# Mutating a nanobody against a MORN repeat protein

The target is a MORN repeat protein from Paramecium primaurelia: MGNCTTENLQQYENVEFTEGDTYEGEMENGFAEGWGIYTRKNGDQYIGWWHNGFQHGIGKEIFADKTEYEGTFVEGKKHGKGKITFPNGSSYEGHFQKDSFSGEGVYIYPNGMKLIVWQVDQQQKRRQCIDCI

The starting nanobody, numbered sequentially along its chain: EVQLQASGGGFVQPGGSLRLSCAASGATSGALIGGWFRQAPGKEREFVSAIALFLGETHYYADSVKGRFTISRDNSKNTVYLQMNSLRAEDTATYYCAWIAKDSSGIVRQYWGQGTQVTVSS

The two are predicted to dock like this:
Amino acid sequence: MGNCTTENLQQYENVEFTEGDTYEGEMENGFAEGWGIYTRKNGDQYIGWWHNGFQHGIGKEIFADKTEYEGTFVEGKKHGKGKITFPNGSSYEGHFQKDSFSGEGVYIYPNGMKLIVWQVDQQQKRRQCIDCI
Amino acid sequence: EVQLQASGGGFVQPGGSLRLSCAASGATSGALIGGWFRQAPGKEREFVSAIALFLGETHYYADSVKGRFTISRDNSKNTVYLQMNSLRAEDTATYYCAWIAKDSSGIVRQYWGQGTQVTVSS
Repeated sequence: MGNCTTENLQQYENVEFTEGDTYEGEMENGFAEGWGIYTRKNGDQYIGWWHNGFQHGIGKEIFADKTEYEGTFVEGKKHGKGKITFPNGSSYEGHFQKDSFSGEGVYIYPNGMKLIVWQVDQQQKRRQCIDCI
Repeated sequence: EVQLQASGGGFVQPGGSLRLSCAASGATSGALIGGWFRQAPGKEREFVSAIALFLGETHYYADSVKGRFTISRDNSKNTVYLQMNSLRAEDTATYYCAWIAKDSSGIVRQYWGQGTQVTVSS
């Protein structure tokens, strides 16, 4: 038998959960997989790609407080290239690892001042090099 | 709100090409992602391609269309294109464009266009 007997379970769904969260997008085997929008009851949203029920690949988070992140996700966490914008108008654009700023980036204050940020060794998850005017 | 008009479908022989267009109108300033899905008779709607309009424009393709289809955007218009080359019989489907955008309240919604038929047959 040359054909795989695996059933194609990927579907495009529009789901409302008992907690009031919703999901519209692709699903496979009951998990978010592919393109989808998740909206939490409090108004937080994730828009983008999913793998095995986790945010994965390119996506955007929009929080009820108007914080926004756009960039890459791995296993539900900000990872790789991204940009986060805060309600006060400040932003960071650069690299992330497990939801934290990592590697190189630029932080922009609400007044437009820039701070060049990078991590200089593997032991310093929070060390940043500051280059401000 | 956002209104989508899909066009460019048609009848083509295997190996041929078609170009689909998805024009968006209305409140389009909050656009985030434009893309294409398809649905063949008796099958589920499946992802084809998308272009993310944030983080420097990123292109996505389903494995079944990589190398044959190209998604692009017209910067002077709110239009997303799907260039479909080397078409095969299994590409026969109704193609739907989708647009993900913020509405006037800042809530992200997914909008669908009417389908356009692509038929690949010898």

All structures and binding effects described here are computed by a prediction model, not measured in a laboratory.

## L to Q at position 32, F to S at position 54

What do these polar replacements in CDR1 and CDR2 do?

The mutant ranks far worse than its parent sequence, the starting nanobody, and has no reliable pose. In the parent, binder L32 rests against target K60, while F54 covers target I58, G59, K60 and E70. Polar side chains probably cover the nonpolar parts of this patch poorly.

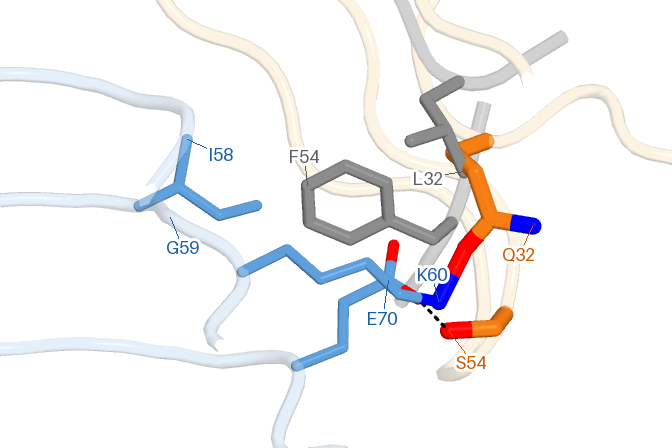
F to S at position 54 and L to Q at position 32 (old gray, new orange), with target I58, K60 and E70 (blue). Throughout, dashed lines are the polar contacts of just the one model drawn; the text follows the consensus of the predictions, so the two can differ.

## G to A at position 35, F to L at position 54

How do two milder mutations fare?

They are predicted to weaken binding greatly, leaving the pose uncertain. Leucine is hydrophobic but lacks the broad ring of binder F54. Binder G35 grazes target W35, so an added methyl might also cause crowding.

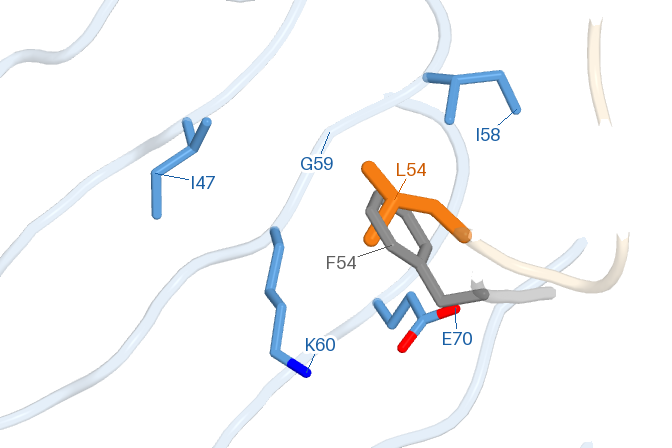
F to L at position 54, with target I47, I58, K60 and E70.

## A to H at position 50, T to L at position 58

What follows from enlarging two CDR2 residues?

The mutant ranks far worse and cannot be placed confidently. Binder A50 sits against target W35 and W49, where histidine may not fit. Binder T58 only brushes target I58, making it the less likely cause.

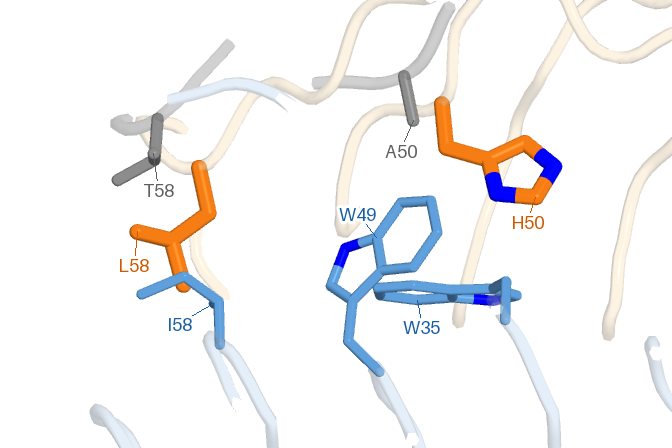
A to H at position 50 and T to L at position 58, with target W35, W49 and I58.

## F to K at position 54, L to G at position 55

What if CDR2 exchanges both these hydrophobic neighbors?

This is predicted to be severely damaging, and no dependable pose emerges. Binder L55 extends the F54 patch across target E70, G71, K81 and G82. Lysine could in principle pair with target E70, but apparently cannot make up for the lost packing.

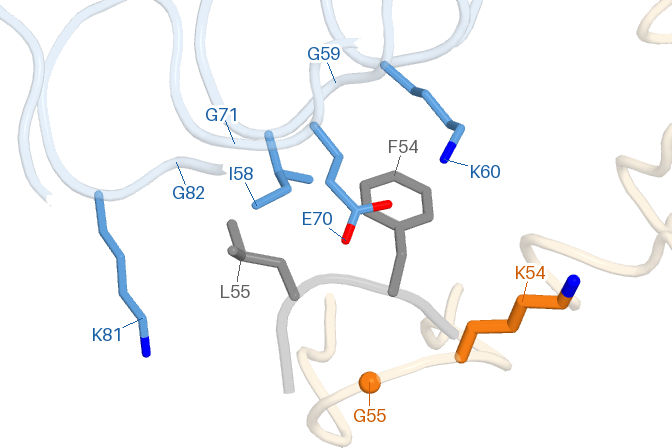
L to G at position 55 and F to K at position 54, overlaid on the parent pose, with target I58, K60, E70 and K81.

## R to Y at position 109

Does an aromatic ring at this CDR3 position matter?

The mutant ranks better and becomes the parent sequence. Both side chains merely graze target I37, so direct contacts do not explain the gain. Elsewhere, binder K102 and Q110 gain contacts with target I62 and E24 respectively, while L55 loses target K81.

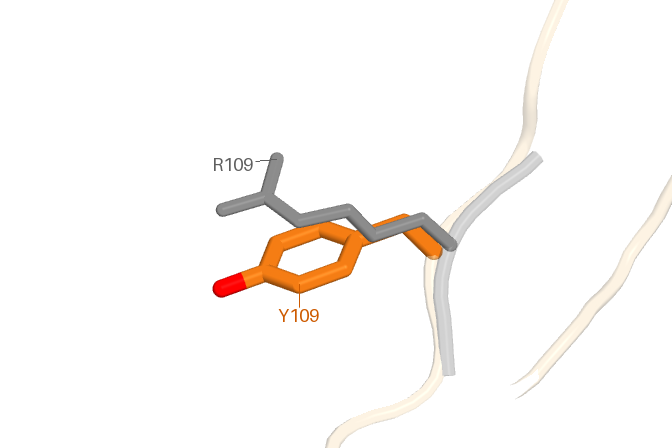
R to Y at position 109, with no target residue near enough to draw.

## A to S at position 50, T to D at position 58

How do small polar residues fare here?

They are computed to be highly unfavorable, with no trustworthy pose. In the parent, binder A50 contacts target W35 and W49, and T58 contacts target I58. Burying a hydroxyl or a charge against these hydrophobic residues is plausibly costly.

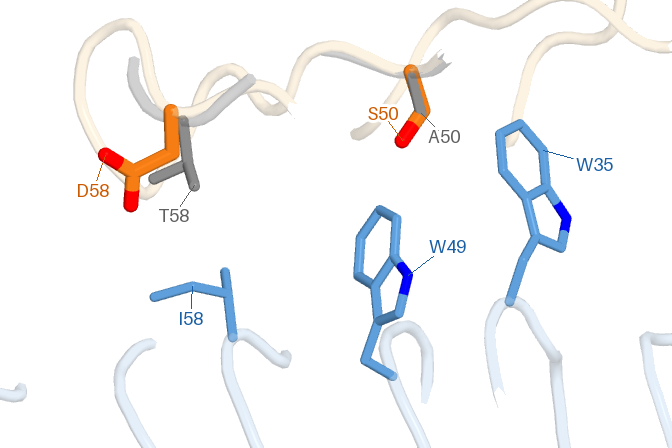
A to S at position 50 and T to D at position 58, overlaid on the parent pose, with target W35, W49 and I58.

## I to R at position 33, G to D at position 34

What does a charged pair do in CDR1?

It is predicted to diminish binding sharply, and the pose is unresolved. Binder I33 lies against target W35 and W49, while G34 skims target W35. This aromatic surface probably compensates charged groups poorly for the water they shed.

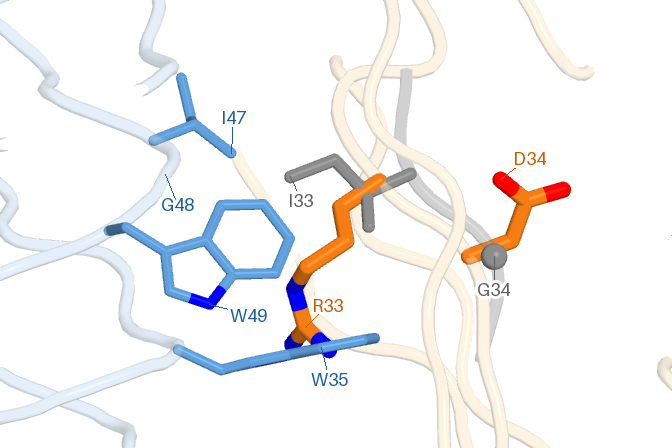
I to R at position 33 and G to D at position 34, overlaid on the parent pose, with target W35, I47 and W49.

## G to A at position 34, Q to W at position 110

What comes of adding a methyl and an indole ring?

The pair is predicted to boost binding and is carried forward. Binder Q110 hydrogen-bonds to target Y12 and W35. W110 instead spreads over target Y12, E24, G25, W35 and I37 and hydrogen-bonds to the E24 backbone. Binder W112 also gains a hydrogen bond to target Y12. Since A34 makes no lasting contact, tryptophan is the likelier contributor, though neither mutation is tested alone.

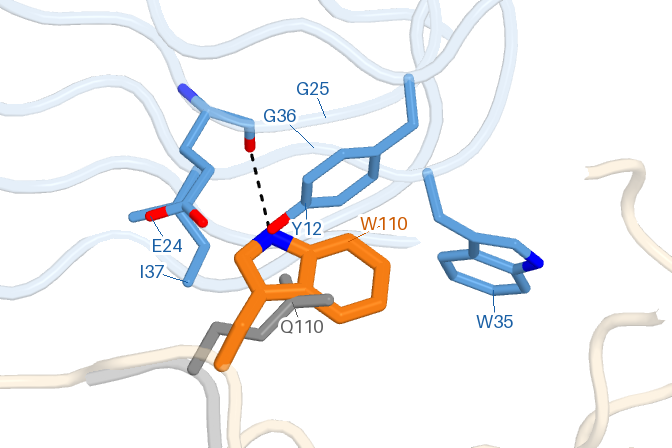
Q to W at position 110, with target Y12, E24, W35 and I37.

## F to R at position 54

What happens when position 54 changes alone?

The mutant ranks far worse and lacks a credible pose. Arginine apparently cannot replace the ring lying across target I58, G59, K60 and E70. This suggests that losing F54 also contributes to the earlier paired results.

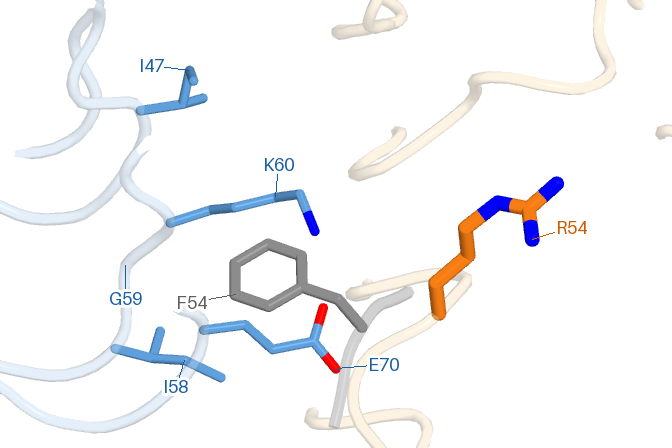
F to R at position 54, overlaid on the parent pose, with target I58, K60 and E70.

## L to T at position 32, L to D at position 55

What if these two leucines change instead?

The result is computed to be strongly unfavorable, and the pose shifts. Binder T32 still touches target K60, but D55 loses leucine's contacts with target E70 and G71. Repulsion from that glutamate is a plausible reason.

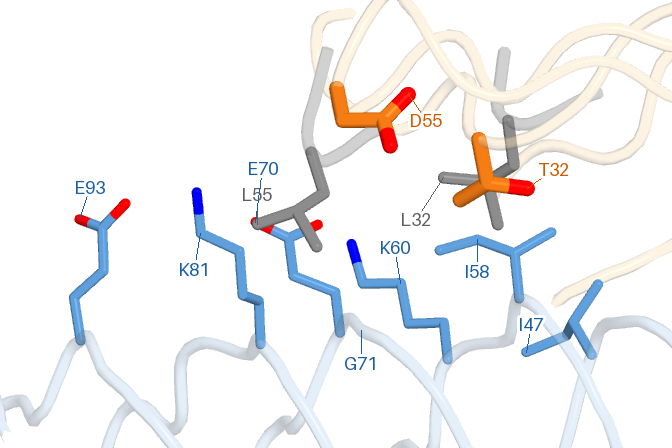
L to D at position 55 and L to T at position 32, with target K60, E70 and G71.

## I to L at position 33, V to P at position 108

How do two nonpolar swaps compare with the parent sequence?

The mutant ranks worse. Binder L33 keeps the contact with target W35, and P108 touches target I37, Q45 and I47. However, the backbone hydrogen bond from V108 to target Q45 disappears. Proline has no amide hydrogen and restricts the backbone, which may explain the decline.

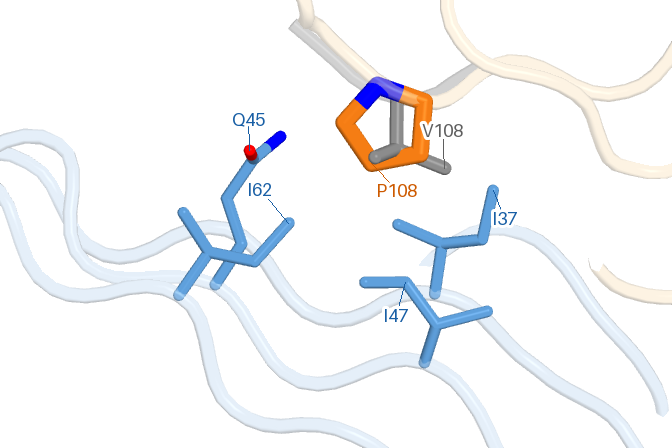
V to P at position 108, with target I37, Q45 and I47.

## K to R at position 102, W to Y at position 110

Are these similar residues interchangeable in CDR3?

Together, the swaps are predicted to weaken binding. Binder R102 keeps the salt bridge to target E68 but approaches the positive target K60. The smaller Y110 loses target W35 and the hydrogen bond to the E24 backbone. Either change could be responsible.

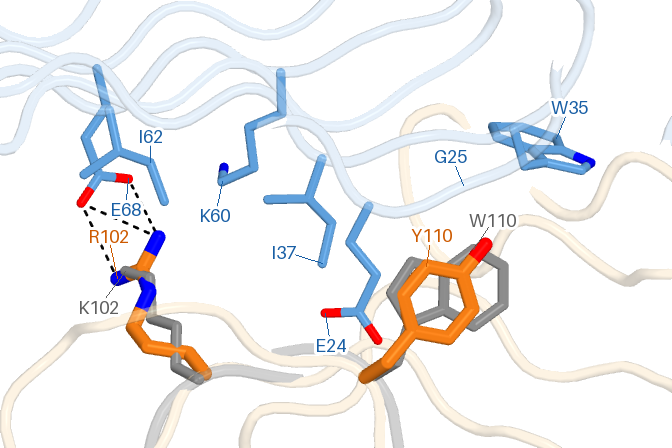
W to Y at position 110 and K to R at position 102, with target E24, W35, K60 and E68.

## K to Y at position 102, W to R at position 110

What if charge and ring trade places?

The mutant ranks far worse. Binder Y102 touches target I62 but gives up the salt bridge to target E68. R110 forms a new one with target E26 while losing target G25, W35 and I37. The new ion pair seems insufficient to offset these losses.

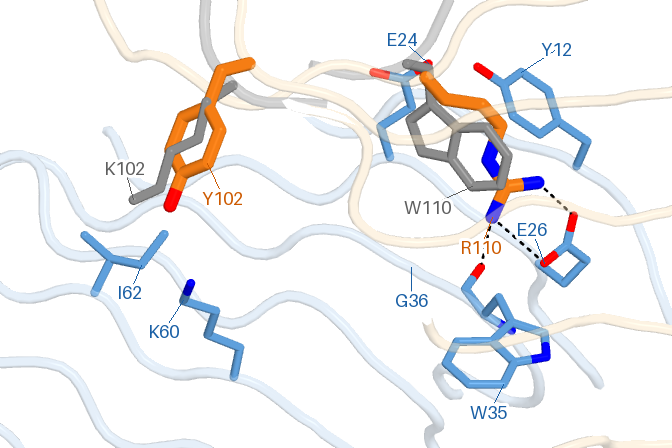
W to R at position 110 and K to Y at position 102, with target E24, E26, W35 and I62.

## I to A at position 100, V to A at position 108

What does trimming two CDR3 side chains do?

It is predicted to strengthen binding, giving a new parent sequence. Binder A100 only skims target I37 and I47, which isoleucine presses against. A108 keeps both the backbone hydrogen bond to target Q45 and contact with target I47. Binder L32 and I33 now reach that isoleucine too, although W110 loses target Y12 and G25. Less bulk may let CDR1 settle closer.

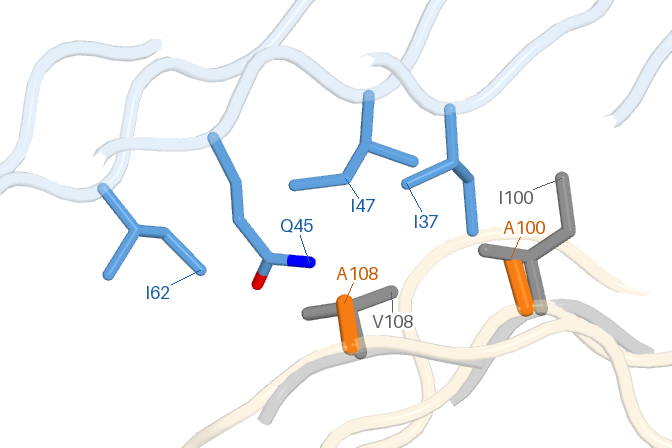
V to A at position 108 and I to A at position 100, with target I37, Q45 and I47.

## A to Q at position 34, Y to R at position 109

What if arginine returns alongside a new glutamine?

The pair is predicted to be tolerated, ranking about the same, and the parent sequence stays. Binder position 34 still makes no consistent contact, and position 109 still only grazes target I37. Tyrosine's earlier advantage may depend on context, or Q34 may offset its loss.

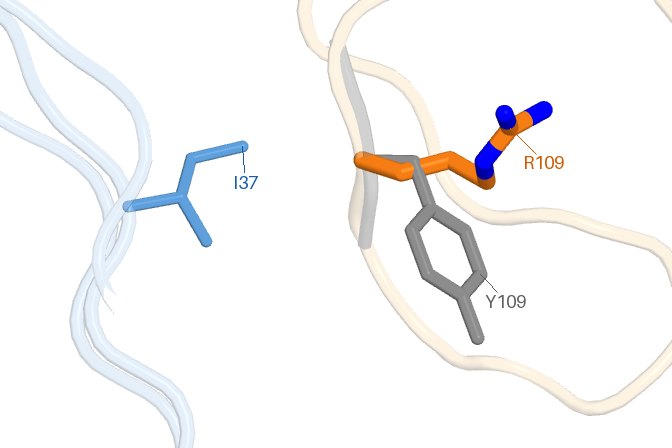
Y to R at position 109, with target I37.

## What this target wants from a binder

The best design carries the new residues A34, A100, A108, Y109 and W110. It ranks far better than the start and has a confidently predicted interface.

Its sequence: EVQLQASGGGFVQPGGSLRLSCAASGATSGALIAGWFRQAPGKEREFVSAIALFLGETHYYADSVKGRFTISRDNSKNTVYLQMNSLRAEDTATYYCAWAAKDSSGIAYWYWGQGTQVTVSS

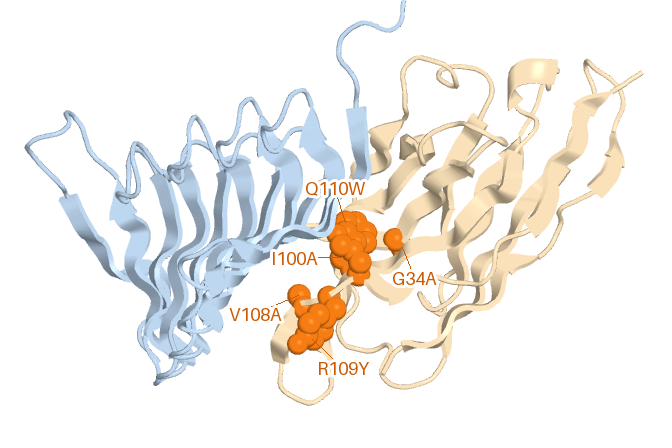
The final complex, with the target pale blue, the binder pale orange and mutated side chains as orange spheres.

The predictions favor hydrophobic cover across the target's strands. Binder F54 lies over target I47, I58, G59, K60 and E70, with L32 and L55 extending the patch. Binder I33 and framework F47 and Y60 meet target W35, while framework F37 and W112 meet target Y12.

In CDR3, they favor tryptophan at 110 against target E24, W35 and I37, lysine at 102 paired with target E68, and small residues at 100 and 108 together. Positions 34 and 109 appear more permissive.

The poorer mutants, mostly double mutations, argue against replacing binder F54, enlarging A50, introducing charges beside the target's tryptophans, putting an acid at 55, or losing the backbone hydrogen bond at 108 to proline.